# Designing a minibinder against a Brevundimonas anti-anti-sigma factor

The target is the anti-anti-sigma regulatory factor from Brevundimonas.

Target sequence: MTKRVLIDAALVVKNVVVLRQAILDAFEEDDTISLDLADEQPVDLCGLQLIESARRQARAVGKTLVLERPATEFRPVLDAAGFLTDATADDLQFWLHQGPAQ

Starting binder: SEEDYFSSNEDFAAYLLKEADNFIENVEGSDDELLKKLVKAAKELKELLEDAEDPDPAEVKKIFDDYNDKVHEDFFGEDA

A model of the two together, with the target as the first chain:
Amino acid sequence: MTKRVLIDAALVVKNVVVLRQAILDAFEEDDTISLDLADEQPVDLCGLQLIESARRQARAVGKTLVLERPATEFRPVLDAAGFLTDATADDLQFWLHQGPAQ
Amino acid sequence: SEEDYFSSNEDFAAYLLKEADNFIENVEGSDDELLKKLVKAAKELKELLEDAEDPDPAEVKKIFDDYNDKVHEDFFGEDA
């Protein structure tokens, strides 16, 4: 079963406390959580760190976190913040829905 | 070769300093326990990058990786 969580707020520092709690609540409800990140919202490093931290936490507790849509709008910040530097195939699948393409 | 790959890491260090400054300015003074931990981590990142003056790209990446590990622990780590 998959809990779909709409993140209808900007992934920025002022929202991370509320967004962190929403993610924690979703993990309590289901083993697979799909985050639907709102388009055309500001994003900063802290917001992306929250998502990556949640991804790591899901792995640590035996749950699955996925993004409902590829984070292509966030690519400039992902690149600038180094999340895609030396990215594994799993990282590219998580952020950009790019499978092992070659 | 390696310097070409990390030539944007001097820009990366500047990016991180800018992000840390913005974060601290927006969050400093909060009583929220999570935000206080994140501010502490951001201040440590800023201090290391400024103290390193002319760091090589591998040093910047290590500083950032260590910073990220602290942030991830602050968000969801062993506080559970």

All structures and outcomes described here are computed predictions, not laboratory measurements.

## 1. L35Y

The starting binder is our first reference. What happens with the swap L35Y in its second helix?

Prediction: The variant finishes level, and the reference stays. Binder L35 rests against target V17. Tyrosine also reaches target V13, K14 and V16, hydrogen bonding to the V13 and K14 backbones, yet the wider contact brings no predicted advantage.

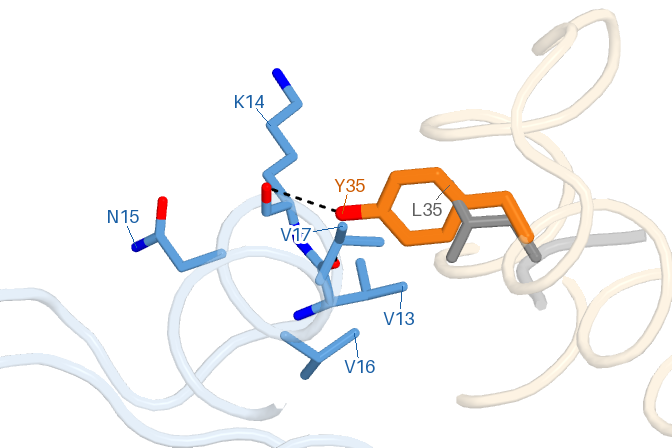
L35Y beside target V13 through V17, with the old side chain gray, the new one orange and target residues blue. Each close-up shows one of several predicted models, with close polar atoms joined by dashes; the discussion ignores those that don't recur across predictions.

## 2. F12V, Y67T, F75V

What if three binder aromatics become smaller, through F12V, Y67T and F75V?

Prediction: The variant underperforms in silico and is dropped. Binder F75 lies against target V16, Q49, L50 and S53; valine gives these up, engaging only R20. Binder V12 loses target A81, binder T67 only grazes target Q49, and the pose shifts. Lost packing probably matters, though no single swap can be blamed.

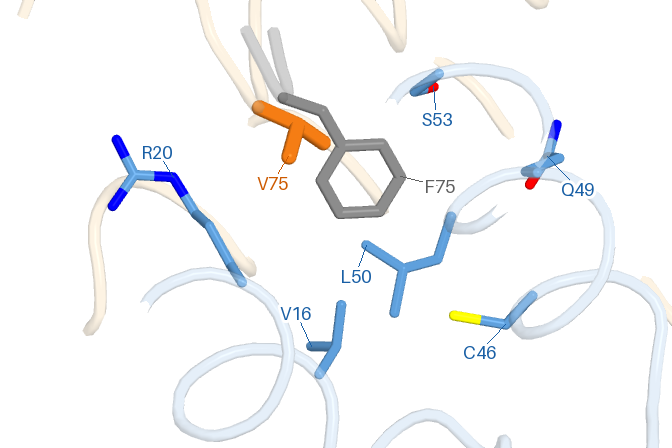
F75V with target V16, R20, Q49, L50 and S53.

## 3. D69A

How does the binder respond to D69A, which removes a charge from its third helix?

Prediction: It holds even, so D69 stays. The aspartate forms a salt bridge with target R56, while alanine has no lasting contact. The bridge seems to add little, perhaps because water competes for both charges.

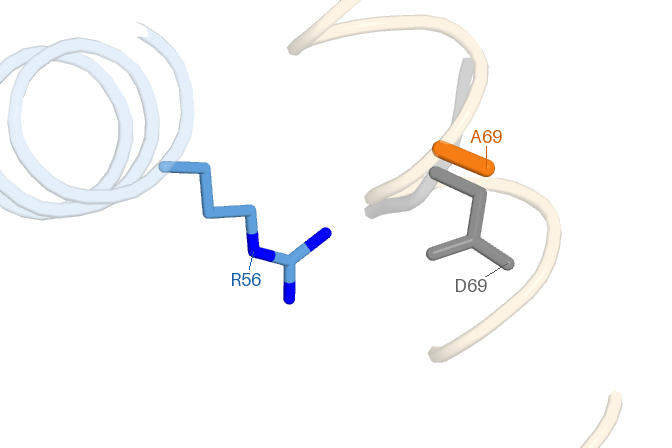
D69A with target R56.

## 4. Y5R, N22D, I63A

What do Y5R and N22D in the binder's first helix do alongside I63A in its third?

Prediction: Little changes, and none is kept. These positions have no steady contact with the target before or after, which may explain the tie.

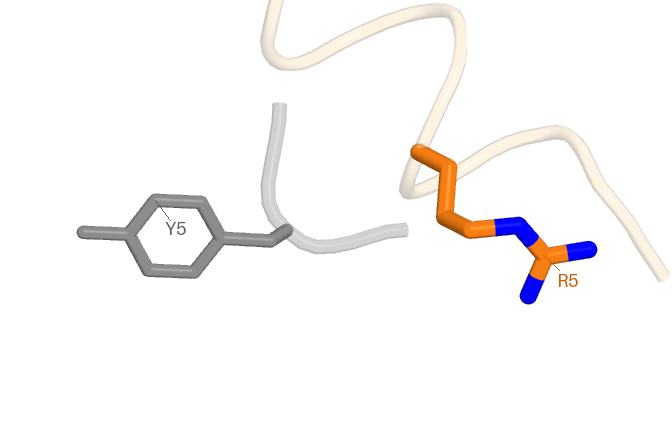
Y5R, with the old binder superimposed on the new pose and no target residue near enough to draw.

## 5. L16F, F64W, F76L

Suppose we redistribute the binder's hydrophobic bulk with L16F, F64W and F76L. What follows?

Prediction: This is a poorer predicted binder, and the reference stands. Binder F16 settles against target L45 and A81, while binder W64 keeps L45 and trades A81 for target F83. Binder L76 retains most of phenylalanine's partners but loses target L50. That site may need the ring's reach, although the two enlargements could also be responsible.

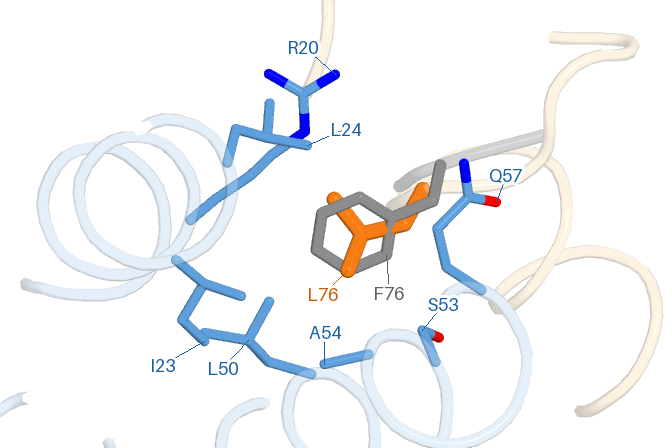
F76L among target R20, L24, L50, S53, A54 and Q57.

## 6. H72Y

What does exchanging one ring for another, H72Y, do in the binder's third helix?

Prediction: The variant outperforms the reference in silico and replaces it. Histidine contacts target E52, S53 and R56, hydrogen bonding to the last two. Tyrosine lies along target S53, R56 and Q57 and hydrogen bonds to Q57. Its longer reach and polar tip plausibly suit this polar stretch of helix.

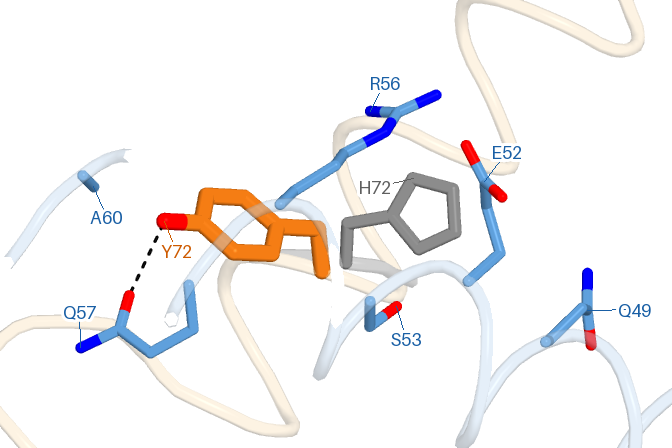
H72Y with target E52, S53, R56 and Q57.

## 7. P57Y

With binder Y72 in place, what comes of P57Y in the same helix?

Prediction: It is a draw, and proline remains. Tyrosine reaches target T85, where proline has no steady contact, but touching this loop apparently adds little.

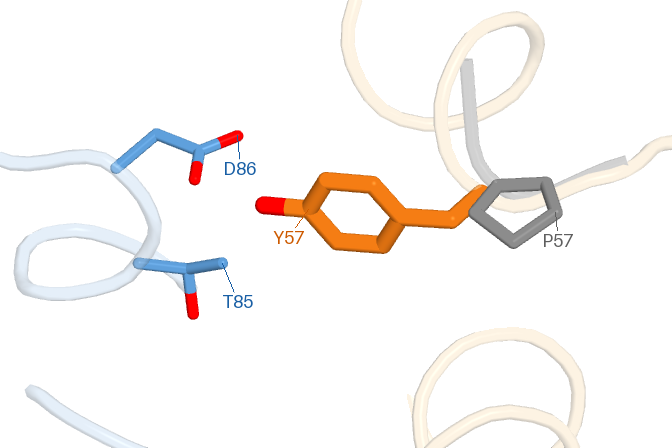
P57Y near target T85 and D86.

## 8. F12Y

Does adding a hydroxyl to the binder through F12Y make a difference?

Prediction: The two designs are comparable, so F12 stays. Phenylalanine covers target A80 and A81; tyrosine leaves A80 but hydrogen bonds to the A81 backbone. The changes may offset each other, and new contacts elsewhere with target F83 and T85 do not tip the balance.

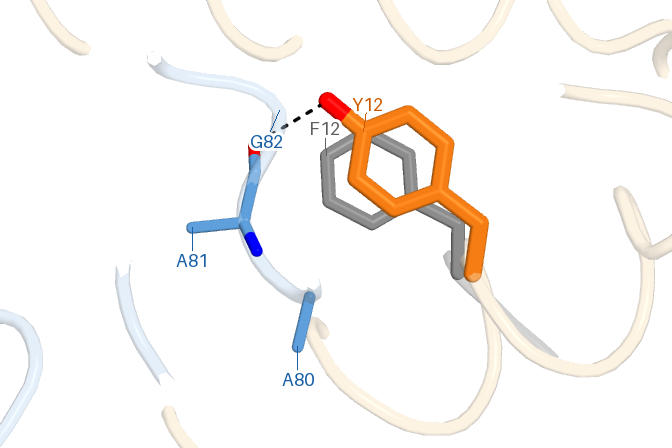
F12Y beside target A80, A81 and G82.

## 9. Y15F, F23L, K61R

How does the binder fare with Y15F, F23L and K61R together?

Prediction: It comes out ahead in the prediction and becomes the reference. Binder F15 still covers target A80 and A81, and binder L23 still meets target V13 and C46, both nonpolar matches. Binder R61 merely brushes target G82 and T85.

Elsewhere, binder E19 gains a hydrogen bond to the target's L45 backbone, and binder N26 gains one to target K14, while binder Y67 loosens from target Q49. Trimmer side chains may let the first helix seat better, but the credit belongs to the set.

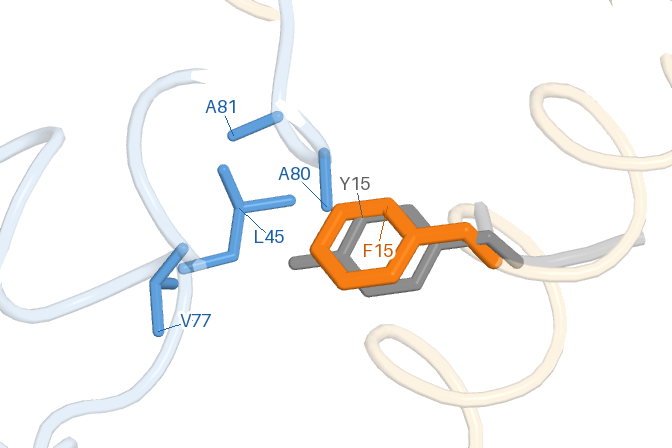
Y15F with target L45, V77, A80 and A81.

## 10. Y72H

In this new setting, what happens when Y72H restores the binder's histidine?

Prediction: The result is a predicted loss, so Y72 stays. Histidine still meets target S53 and R56 and hydrogen bonds to S53, but both the packing and the hydrogen bond with target Q57 disappear. Tyrosine is thus favored over histidine in two backgrounds, plausibly for its reach to Q57.

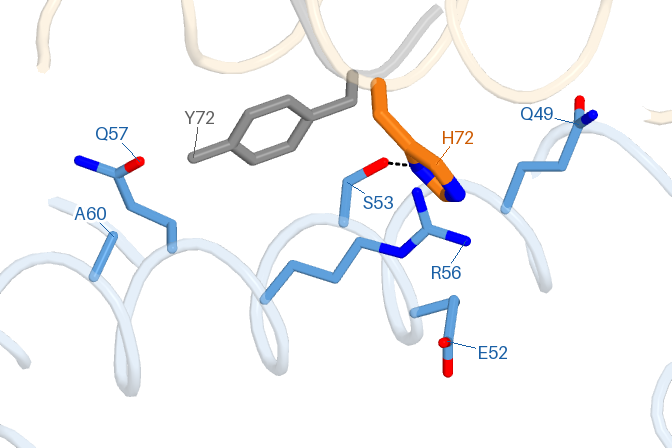
Y72H with target S53, R56 and Q57.

## 11. E3N

What about E3N, which removes a charge near the binder's amino terminus?

Prediction: The outcome is essentially unchanged, and E3 is retained. Neither side chain steadily engages the target, so there is probably little at stake here.

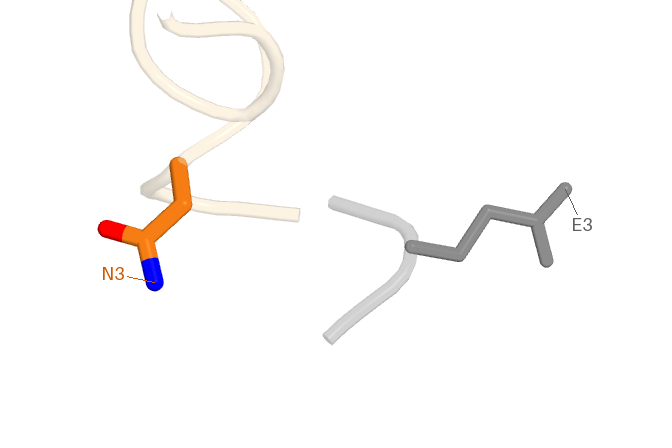
E3N, with the old binder overlaid on the new pose and no target residue within drawing range.

## 12. R61N, Y67N, Y72D

Where do smaller polar residues, from R61N, Y67N and Y72D, leave the binder?

Prediction: It falls far behind in the prediction, and the swaps are discarded. Binder D72 only skims target S53 and R56 and loses Q57. Binder N61 has no steady partner, binder N67 hardly reaches target Q49, and the pose moves. Aspartate seems too short to replace the ring, even with a positive charge nearby, though the other swaps may contribute.

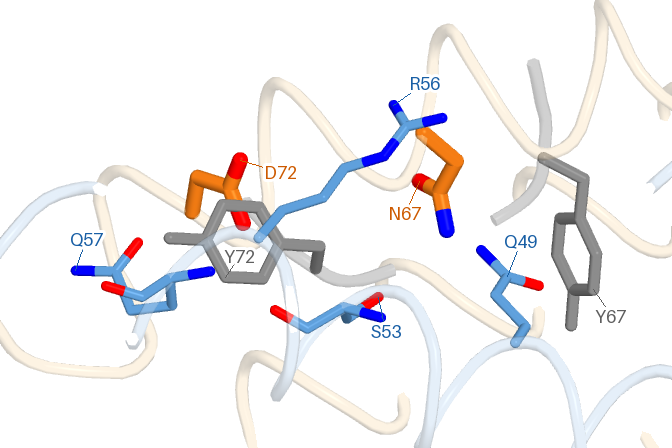
Y72D and Y67N near target Q49, S53, R56 and Q57, with the old binder overlaid on the new pose.

## 13. F12D, L23E, Y72W

What if the binder takes two acids and a larger ring, through F12D, L23E and Y72W?

Prediction: A large predicted loss follows, and the reference holds. Binder W72 preserves tyrosine's contacts, including the hydrogen bond to target Q57. Binder D12, however, sits near the like charge of target D79, and binder E23 keeps target V13 but loses C46. Binder N26 also releases target K14. Charges on nonpolar patches are the likelier cause, although tryptophan is not tested alone.

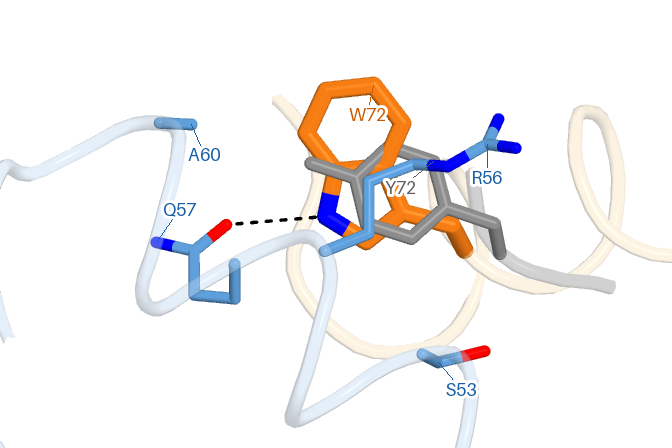
Y72W with target S53, R56, Q57 and A60.

## 14. F15L, L23Q, A80R

How do F15L, L23Q and A80R, at the binder's own last residue, play out?

Prediction: The variant underperforms in silico and is set aside. Binder L15 keeps target A80 but loses A81. Binder Q23 still meets target V13 and C46, now with a polar amide, and binder R80 brings a positive charge near target R20. Reduced coverage, mismatched polarity and repulsion could each play a part.

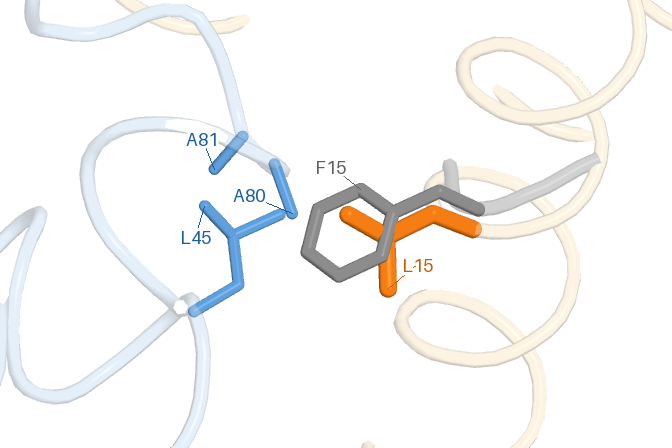
F15L with target L45, A80 and A81.

## 15. R61S, Y67L, D69Y

What should we expect from R61S, Y67L and D69Y along the binder's third helix?

Prediction: This is a far poorer predicted binder, and nothing carries forward. Binder S61 and L67 lose contacts that are already faint, binder Y69 forfeits the salt bridge to target R56, and binder V71 leaves target Q49. Since D69A removes that bridge without evident cost, the contacts do not explain so large a drop.

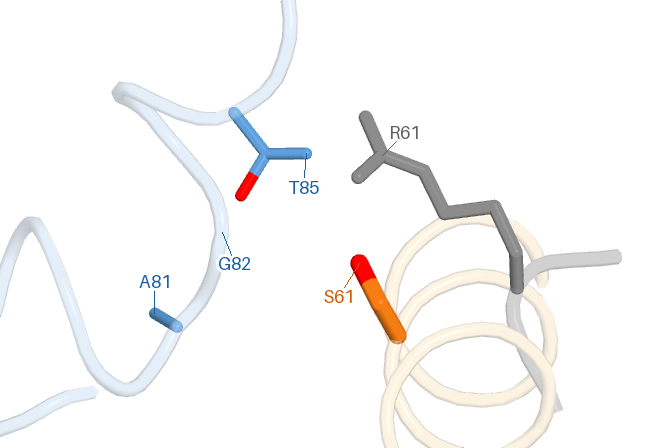
R61S near target A81, G82 and T85.

## 16. D4G

Does D4G, placing a flexible glycine early in the binder's first helix, change anything?

Prediction: The variant roughly ties the reference and is not adopted. Neither residue holds a target contact. Binder N26 loses its hydrogen bond to target K14, suggesting that this bond alone matters little.

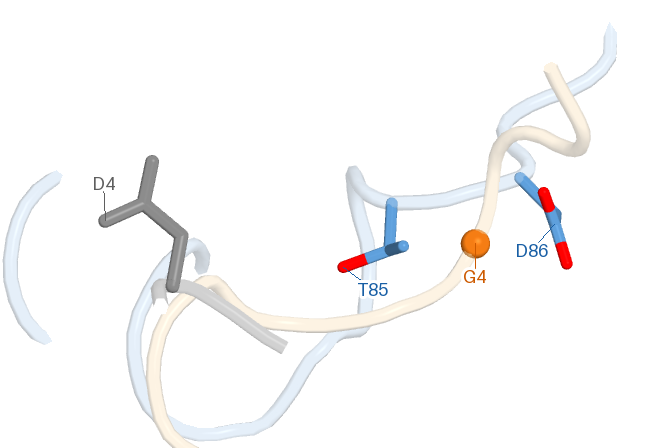
D4G with target T85 and D86, the old binder superimposed on the new pose.

## What this target wants from a binder

The best design carries Y15F, F23L, K61R and H72Y. It is a far better predicted binder than the start, and its interface is modelled with confidence.

Final binder: SEEDYFSSNEDFAAFLLKEADNLIENVEGSDDELLKKLVKAAKELKELLEDAEDPDPAEVRKIFDDYNDKVYEDFFGEDA

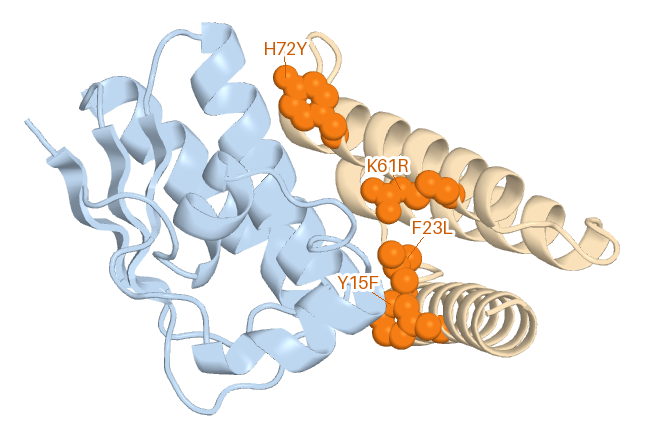
The final complex, with the target pale blue, the binder pale orange and side chains that differ from the start as orange spheres.

The predictions favor aromatic side chains on the binder's third helix. The firmest evidence is for Y72, which spans target S53, R56 and Q57. Binder F75 and F76 cover the surface around target V16, L24 and L50, although they are shrunk only alongside other swaps. Binder F64 on target L45, binder N68 and V71 on target Q49, and binder L34 and L35 on target V17 extend the interface.

On the first helix, the predictions favor nonpolar partners for nonpolar patches: rings at binder positions 12 and 15 by target A80 and A81, and leucine at 23 against target V13 and C46. Binder E19 adds a hydrogen bond to the target backbone.

They disfavor combinations that put acids on these patches, shrink the contacting rings, or place like charges near target D79 or R20. Keeping binder Y67 also looks prudent, since every variant replacing it is a predicted loss, though none isolates it. Extra contacts at binder positions 35 and 57 bring no predicted gain.